Recognition of a bacterial NUDIX hydrolase by a nanobody

The target, a bacterial NUDIX hydrolase: MAADHDPGALILAAGGIIEKASATGPLVALVFREGHNNQWSLPKGKQDPGETLLETACREVEEETGCRVRLTGFGGVTHYYHGRLPKVVLYWRMALVEDGNFTPSDEVQAVSWLPPAKAAARVAHEDERQLLCKIYKLKAQG

The starting nanobody: DVQLQESGGGLVQAGGSLRLSCAASGSLSSFKNVGWWRQAPGKEREFVARIFRSGHISLADSVKGRFTISIDSAENTLALQMNRLKPEDTAVYYCFARNSDIYWGQGTQVTVSS

Predicted structure:
Amino acid sequence: MAADHDPGALILAAGGIIEKASATGPLVALVFREGHNNQWSLPKGKQDPGETLLETACREVEEETGCRVRLTGFGGVTHYYHGRLPKVVLYWRMALVEDGNFTPSDEVQAVSWLPPAKAAARVAHEDERQLLCKIYKLKAQG
Amino acid sequence: DVQLQESGGGLVQAGGSLRLSCAASGSLSSFKNVGWWRQAPGKEREFVARIFRSGHISLADSVKGRFTISIDSAENTLALQMNRLKPEDTAVYYCFARNSDIYWGQGTQVTVSS
């Protein structure tokens, strides 16, 4: 396997911050991942060969939430190391076009729509919390 | 393991039509999405079309308006109707089905002569 190690290698992933309107303001979608220590997170996943990162974001959002979406802008970036490989996740902001029939999968077991402040409090990862706080201009706690 | 088998490829004159079919050993409706990629000689494999479990269809810009993708649930087959074919559509066409892994068919050759 000539390409099993490349010191310049990078894991690229992409996801979405999906908004829908409600009577009390915008709601944001989170997904529940039982296999990742029962945590809530933004929908996201790794880039497939041949995809642009935008294509990855749209595919992963639809796969994980069942929702059809329209892009509204760039949301931001998170990153961390997975072993020796840096992993970078790009998030696009998206508007809900059509709420599909969600079906649990091996990766995602539930979808929840929350006001931004509640979504920021619910996500397991600090980087995702900070991203939501920046986008929705939420006050820092503590 | 899921097995995918393409059929319907062949030689066609520019402007003509072909219908590709993909038979699957497991239920196509159980995948996150199913679809087609293609690979032209000397080029990287490129996306053509997919159907998500939600029913939403996504097509590559280069084939919009000319290709149609569908699932026959009763026959458990995926189809790609290709109309107004151009020489640049010449490629090996691969059926795929995706969940935690990506499953590929062995490919079927489509050749469009001018």
């Amino acid at each position: 396997m000539a390409a099993d190690h490349d010191p310049g290698a990078l894991i690229l992933a992409a996801g979405g911050i999906i908004e829908k309107a409600s009577a009390t303001g915008p709601l944001v979608a989170l997904v529940f991942r039982e296999g990742h220590n029962n945590q809530w997170s933004l929908p996201k996943g790794k880039q497939d060969p041949g995809e642009t990162l935008l294509e990855t974001a749209c595919r992963e959002v639809e796969e994980e939430t069942g929702c059809r979406v329209r892009l509204t802008g760039f949301g931001g970036v998170t990153h961390y190391y997975h072993g020796r490989l840096p992993k970078v996740v790009l998030y696009w902001r998206m508007a809900l076009v059509e709420d599909g029939n969600f079906t649990p999968s091996d990766e995602v077991q539930a979808v929840s729509w929350l006001p931004p402040a509640k979504a920021a409090a619910r996500v397991a990862h600090e980087d995702e919390r900070q991203l939501l706080c920046k986008i929705y201009k939420l006050k820092a706690q503590g | 393991d899921v097995q995918l088998q393409e059929s319907g490829g062949g030689l066609v004159q520019a402007g003509g039509s072909l219908r590709l079919s993909c038979a699957a050993s497991g239920s196509l409706s159980s995948f996150k999405n199913v679809g087609w990629w293609r690979q032209a000689p000397g080029k990287e494999r490129e996306f053509v079309a997919r159907i998500f479990r939600s029913g939403h269809i996504s097509l590559a810009d280069s084939v919009k308006g000319r290709f149609t993708i569908s699932i026959d649930s009763a026959e458990n087959t995926l189809a790609l109707q290709m109309n107004r074919l151009k020489p640049e559509d010449t490629a090996v066409y691969y059926c795929f089905a995706r969940n935690s892994d990506i499953y590929w068919g062995q490919g079927t050759q489509v050749t469009v002569s001018s």

The site centered on a target helix bearing Arg59 and the acidic Glu60, Glu62 and Glu63, flanked by loops and by a strand carrying Cys67 and Arg68. From the nanobody's CDR3, Arg98 formed salt bridges with target Asp48, Glu60 and Glu63. In CDR1, Lys32 and Asn33 met target Glu63. In CDR2, Phe52 lay across the helix, while Ser54 and His56 hydrogen-bonded to target Glu62.

Residues are numbered sequentially along each chain, not by an antibody scheme. All structures and binding changes here were computed, not observed experimentally.

1. The design carrying p.Lys32Thr/p.His56Tyr/p.Ser100Tyr was predicted to bind far worse than the starting nanobody. Binder Lys32 had rested against target Glu63, and His56 against target Glu62 and Arg68, whereas Ser100 had no stable partner. The variant could not be placed reliably, and no single edit could be blamed. The start remained the working design.

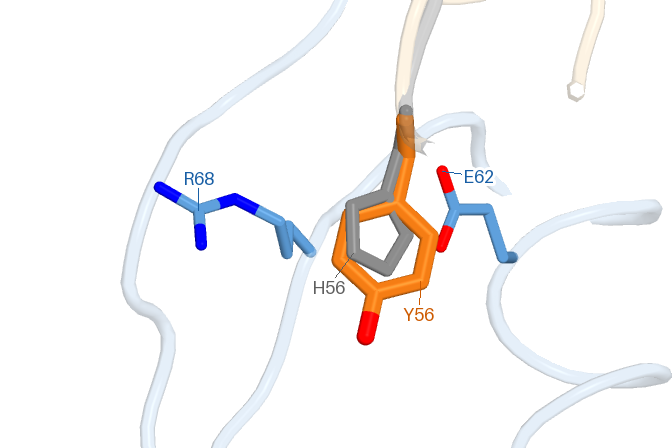
The p.His56Tyr edit is overlaid on the earlier pose, with the old side chain gray, the new one orange and target Glu62 and Arg68 blue. Throughout, dashed lines are the polar contacts of just the one model drawn; the description keeps to bonds found in a majority of the models.

2. With p.His56Phe, the nanobody was predicted to bind far more tightly. The phenyl ring gave up histidine's hydrogen bond but stayed against target Glu62 and Arg68 and also reached Cys67, Glu98 and Gly100. Binder Ser54 lost its bond to target Glu62, while Ser58 and the Ile57 backbone gained hydrogen bonds to target Arg68. Covering this patch with a nonpolar ring apparently outweighed the lost bonds. This became the working design.

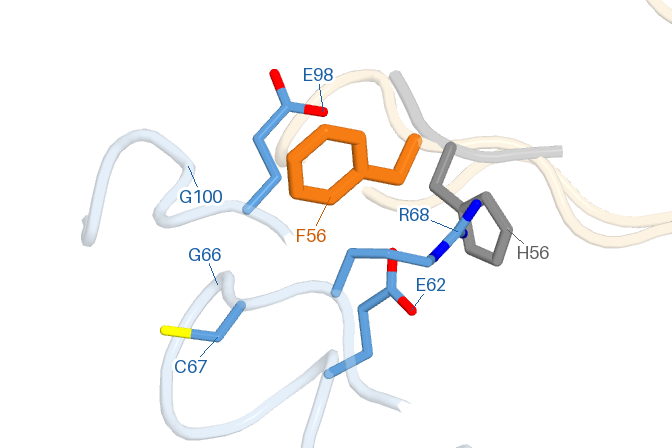
The p.His56Phe edit is shown among target Glu62, Cys67, Arg68, Glu98 and Gly100.

3. The edit p.Lys32Arg was predicted to be tolerated, leaving binding about the same. Arginine preserved the contact with target Glu63 and added a salt bridge to target Asp106. Either long cation seemed to suit these acidic surroundings, and lysine stayed.

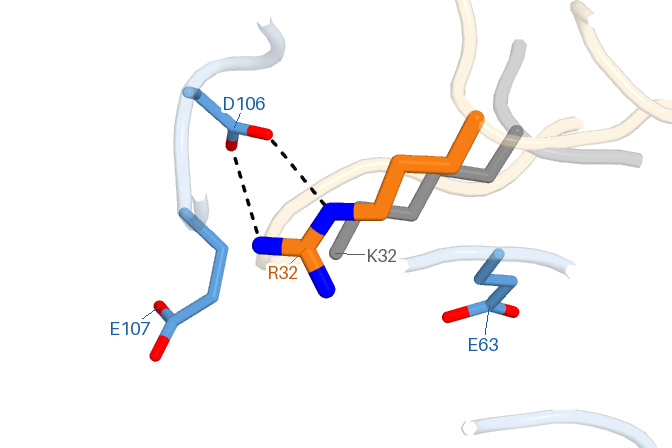
Target Glu63, Asp106 and Glu107 surround p.Lys32Arg.

4. Combining p.Phe52Tyr/p.Ile102Val was predicted to be damaging. Tyrosine covered target Arg59, Glu62 and Glu63 as phenylalanine had, but the shorter valine only grazed target Asp48, against which isoleucine had rested. Binder Ser58 also lost its hydrogen bond to target Arg68. Either loss may have contributed, and the pair was dropped.

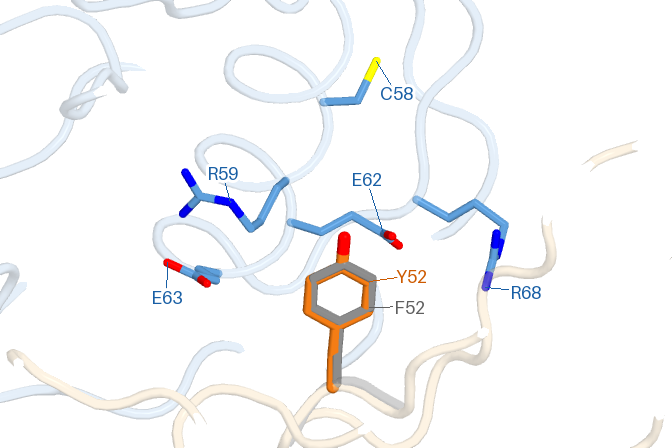
The p.Phe52Tyr edit appears beside target Arg59, Glu62, Glu63 and Arg68.

5. The design with p.Phe52Tyr/p.Ser58Asp was predicted to bind better. Tyrosine again kept the ring's contacts on the helix, while aspartate turned a hydrogen bond with target Arg68 into a salt bridge. Charge pairing was a plausible source of the gain, although the aspartate was never tested alone. Both edits entered the working design.

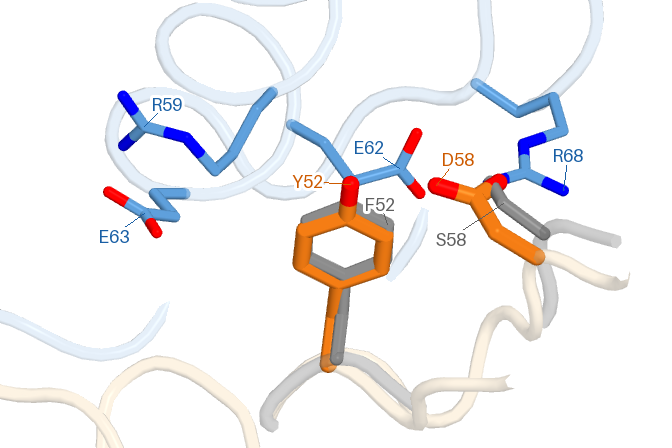
The edits p.Phe52Tyr/p.Ser58Asp are drawn with target Arg59, Glu62, Glu63 and Arg68.

6. After p.Phe56Leu/p.Asp58Ser, the nanobody was predicted to bind much more weakly. Leucine still met target Cys67 and Arg68 but no longer reached Glu62, Glu98 or Gly100, and serine offered no lasting contact in place of the salt bridge. Reduced coverage and the missing charge may both have mattered. Neither edit was kept.

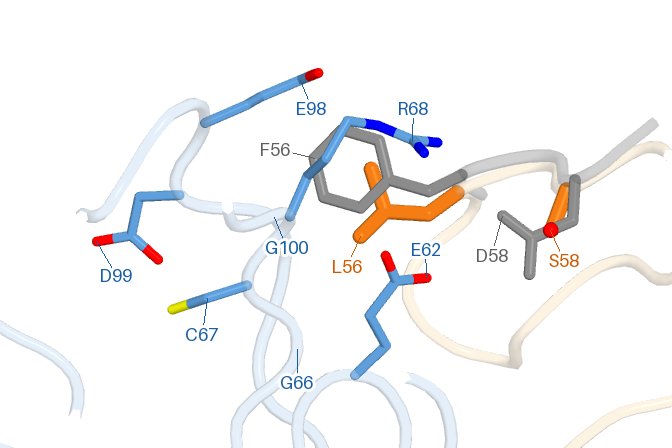
Target Glu62, Cys67, Arg68, Glu98 and Gly100 frame p.Phe56Leu/p.Asp58Ser.

7. Together, p.Tyr52Val/p.Phe56Gln/p.Asp58Glu were predicted to be severely damaging, and were discarded. They removed the rings covering the target's helix and neighboring strands, and lengthened the acid paired with target Arg68. No dependable arrangement of the complex emerged, so the loss of aromatic surface was only a possible explanation.

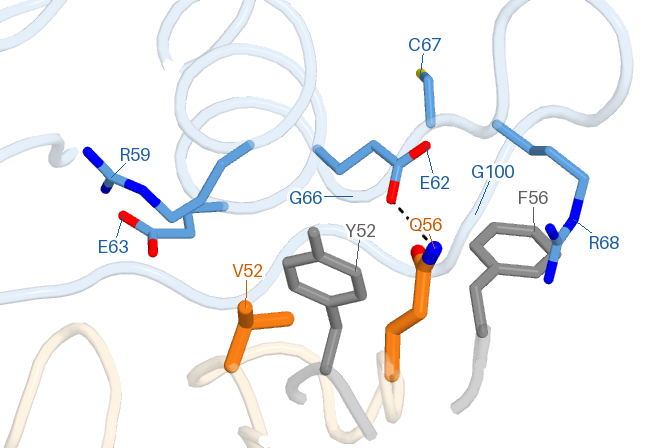
The edits p.Tyr52Val/p.Phe56Gln are shown near target Arg59, Glu62, Glu63, Cys67 and Arg68.

8. The p.Arg50Tyr/p.Ile102Val design was predicted to bind far worse and was set aside. Binder Arg50 had lain against target Arg59 despite their like charges, and binder Ile102 had only brushed target Asp48. Relieving the repulsion might have been expected to help. The old contacts did not explain the result, and the new ones were uncertain.

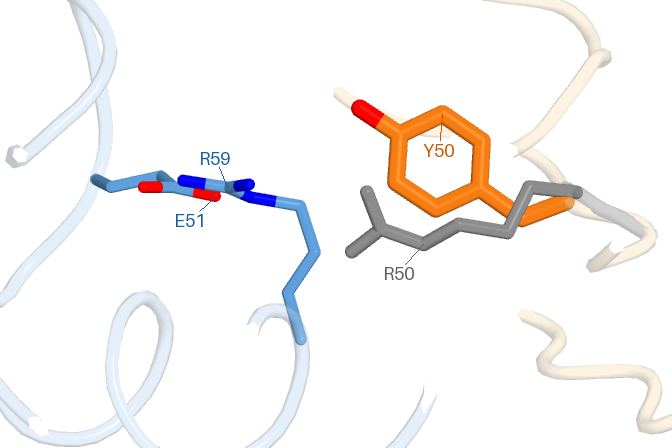
The p.Arg50Tyr edit is superimposed on the earlier pose beside target Glu51 and Arg59.

9. On its own, p.Tyr52Lys was predicted to be highly damaging. Tyrosine had spanned target Arg59, Glu62 and Glu63, and with lysine the binding mode became unclear. Despite the nearby acids, this position seemed to need a flat surface more than a flexible cation, which target Arg59 might also repel. Tyrosine stayed.

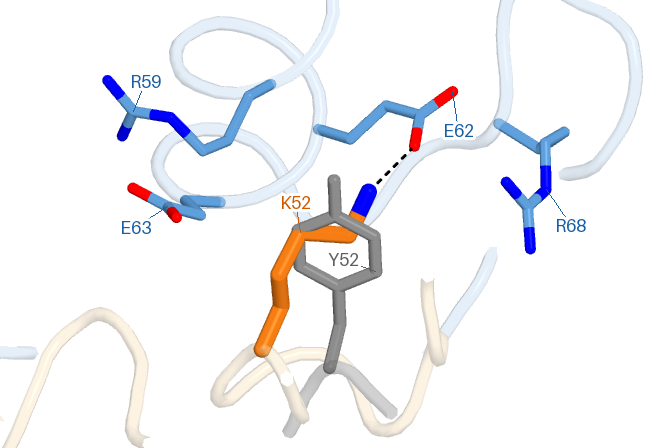
Target Arg59, Glu62, Glu63 and Arg68 are drawn around p.Tyr52Lys.

10. With p.Tyr52Phe/p.Ser54Asn/p.Arg98Gly, the design was predicted to bind far more weakly, and its placement was unresolved. Phenylalanine had served at binder position 52 before, and Ser54 had leaned on target Gly66. Suspicion fell mainly on the loss of Arg98's salt bridges to target Asp48, Glu60 and Glu63, though the effects could not be separated. None of the edits was retained.

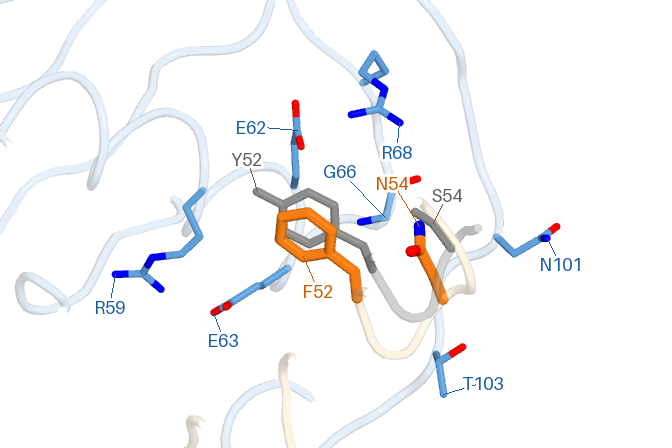
The edits p.Tyr52Phe/p.Ser54Asn appear with target Arg59, Glu62, Glu63 and Gly66.

11. The edit p.Arg98Glu was predicted to be severely damaging. It put a negative charge where arginine had bridged target Asp48, Glu60 and Glu63, probably turning attraction into repulsion. No trustworthy model of the complex resulted, and the working design kept its arginine.

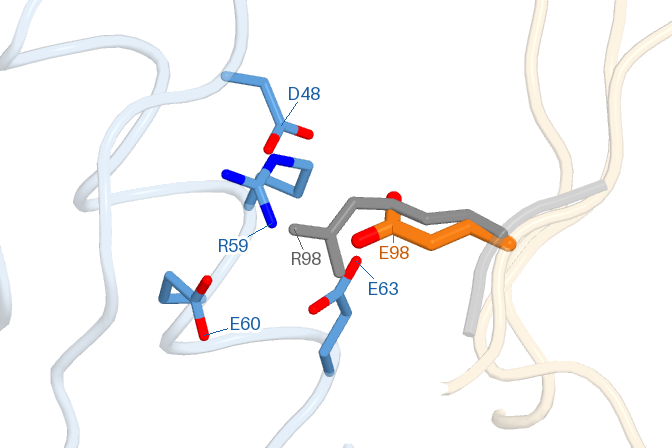
The p.Arg98Glu edit is laid over the earlier pose among target Asp48, Arg59, Glu60 and Glu63.

12. The design bearing p.Tyr52Asn/p.Arg53Leu was predicted to bind worse. Leucine kept arginine's contact with target Thr103, adding a backbone hydrogen bond to it and a contact with target Ser105. Asparagine, however, only skimmed the helix. Binder Lys32 gained salt bridges to target Glu60 and Glu64, but binder Arg98 lost those to Glu60 and Glu63, suggesting that the interface had shifted without the ring. The pair was dropped.

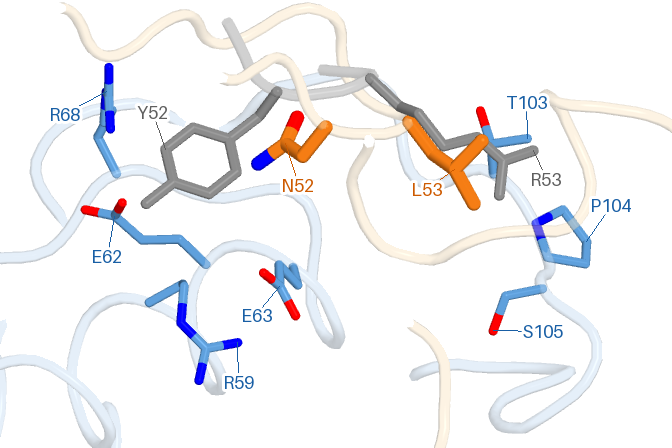
Target Glu62, Glu63, Thr103 and Ser105 accompany p.Tyr52Asn/p.Arg53Leu.

13. Together, p.Asn33Ser/p.Arg53Tyr/p.Ser54Thr were predicted to be advantageous. Binder Ser33 preserved the hydrogen bond to target Glu63. Where arginine had met only target Thr103, Tyr53 also lay against target Glu63 and Phe102 and hydrogen-bonded to the backbone of Glu63 and Gly66. Thr54 kept contact with target Gly66 and extended to Gly100. The tyrosine's contacts changed most, but the gain belonged to the set, which joined the working design.

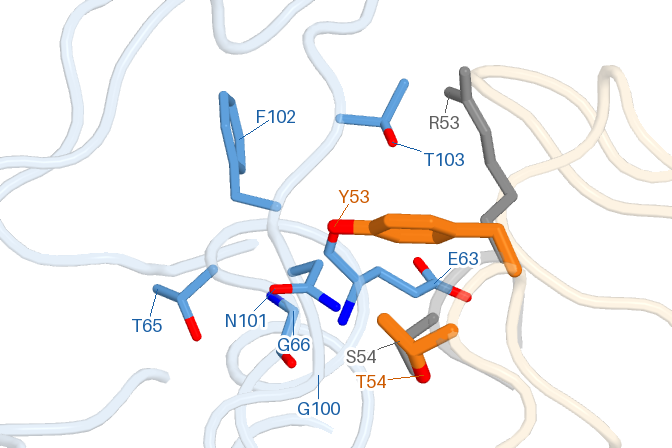
The edits p.Arg53Tyr/p.Ser54Thr are shown with target Glu63, Gly66, Gly100, Phe102 and Thr103.

14. After p.Lys32His, the nanobody was predicted to bind much worse. Lysine had by now formed a salt bridge with target Glu107 while lying along Glu63. Histidine, shorter and mostly neutral, probably could not replace that pairing, although its contacts could not be established. Lysine was retained.

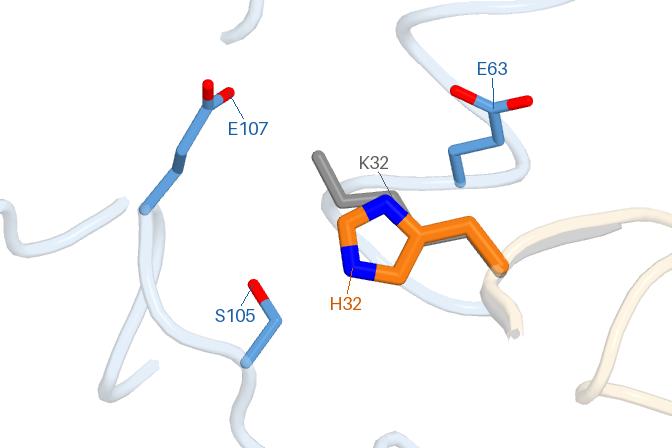
The p.Lys32His edit is overlaid on the earlier pose near target Glu63, Ser105 and Glu107.

15. The p.Tyr53Ser design was predicted to bind more weakly. Serine made none of tyrosine's contacts with target Glu63, Gly66, Phe102 and Thr103, and a new hydrogen bond from binder Ser100 to target Asp106 evidently did not compensate. This supported a contribution from the tyrosine, which stayed, without distinguishing its ring from its hydroxyl.

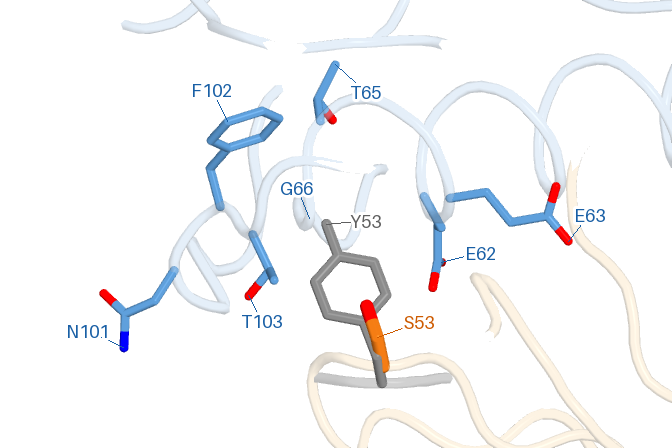
Target Glu63, Gly66, Phe102 and Thr103 are drawn beside p.Tyr53Ser.

16. The edit p.Lys32Ala was predicted to be highly damaging and was not kept. It removed the chain that had met target Glu63 and the charge paired with Glu107, leaving the complex poorly defined. Alongside the histidine and arginine results, this pointed to a need for a long, positive side chain.

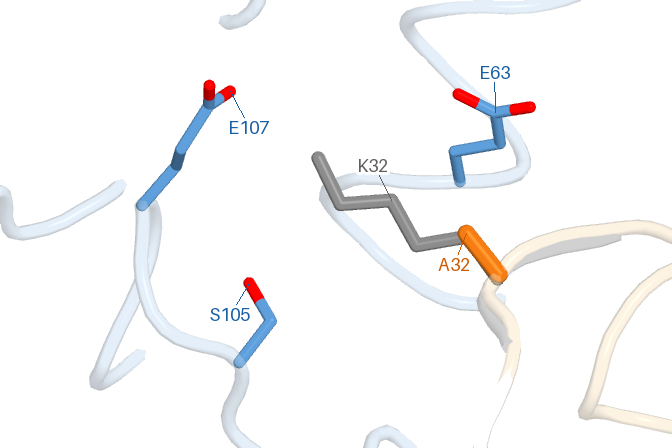
The p.Lys32Ala edit is placed on the earlier pose with target Glu63, Ser105 and Glu107.

17. With p.Tyr52Trp/p.Phe56Leu, the design was predicted to bind far worse and could not be positioned with confidence. Tryptophan may have crowded the helix, while leucine may have covered less of target Cys67, Arg68, Glu98 and Gly100, as in design 6. Neither edit was tested alone, and both were discarded.

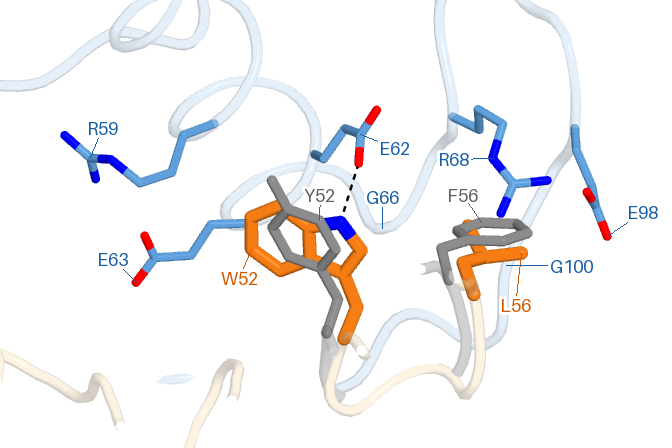
The edits p.Tyr52Trp/p.Phe56Leu appear among target Arg59, Glu62, Glu63, Arg68 and Glu98.

18. Combining p.Lys32Arg/p.Phe56Trp was predicted to be damaging. Arginine traded the salt bridge with target Glu107 for bridges to Glu60, Glu63 and Glu64, and tryptophan added target Gly66 to phenylalanine's contacts. These contacts did not explain the decline. Arginine had been tolerated earlier, so the larger ring was the likelier cause, though the surrounding residues had since changed. The working design stood.

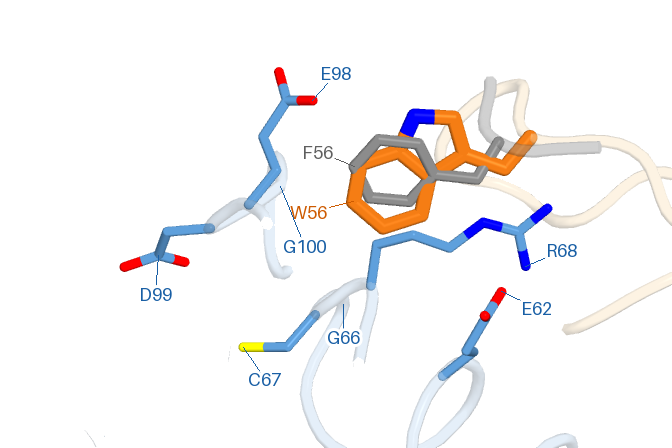
The p.Phe56Trp edit is shown against target Gly66, Cys67, Arg68, Glu98 and Gly100.

The best overall was design 13, which differed from the start by p.Asn33Ser/p.Phe52Tyr/p.Arg53Tyr/p.Ser54Thr/p.His56Phe/p.Ser58Asp. It was predicted to bind far better than the starting nanobody, through a confidently modelled interface.

Its sequence: DVQLQESGGGLVQAGGSLRLSCAASGSLSSFKSVGWWRQAPGKEREFVARIYYTGFIDLADSVKGRFTISIDSAENTLALQMNRLKPEDTAVYYCFARNSDIYWGQGTQVTVSS

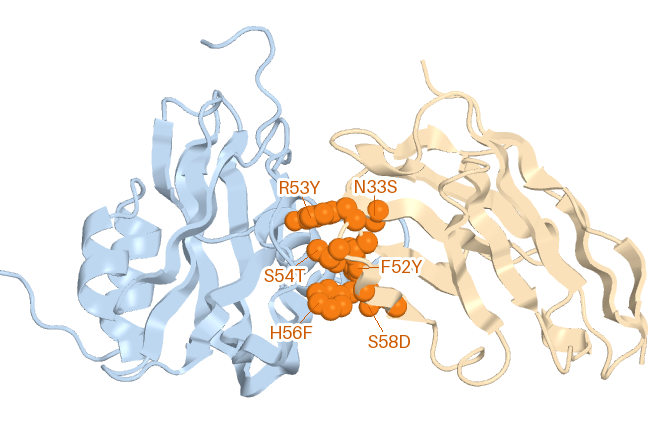
The whole final complex is shown with the target pale blue, the binder pale orange and the side chains that differ from the start as orange spheres.

Against this target, the predictions favored long cations facing the acidic residues: Arg98 on the binder for target Asp48, Glu60 and Glu63, and lysine at binder position 32, where arginine alone was tolerated. They also favored an aromatic CDR2, with tyrosine or phenylalanine at 52 across the helix, tyrosine at 53 reaching the target backbone, and phenylalanine at 56 over target Cys67 and Arg68. Binder Asp58, paired with target Arg68, was favored in combination with another edit, as were Ser33 and Thr54 within their set.

The predictions argued against short, neutral residues at binder position 32, charge reversal at 98 and removal of the CDR2 rings. Designs with tryptophan at 52 or 56, valine at 102 or tyrosine at 50 also fared worse, although those edits were only tried alongside others.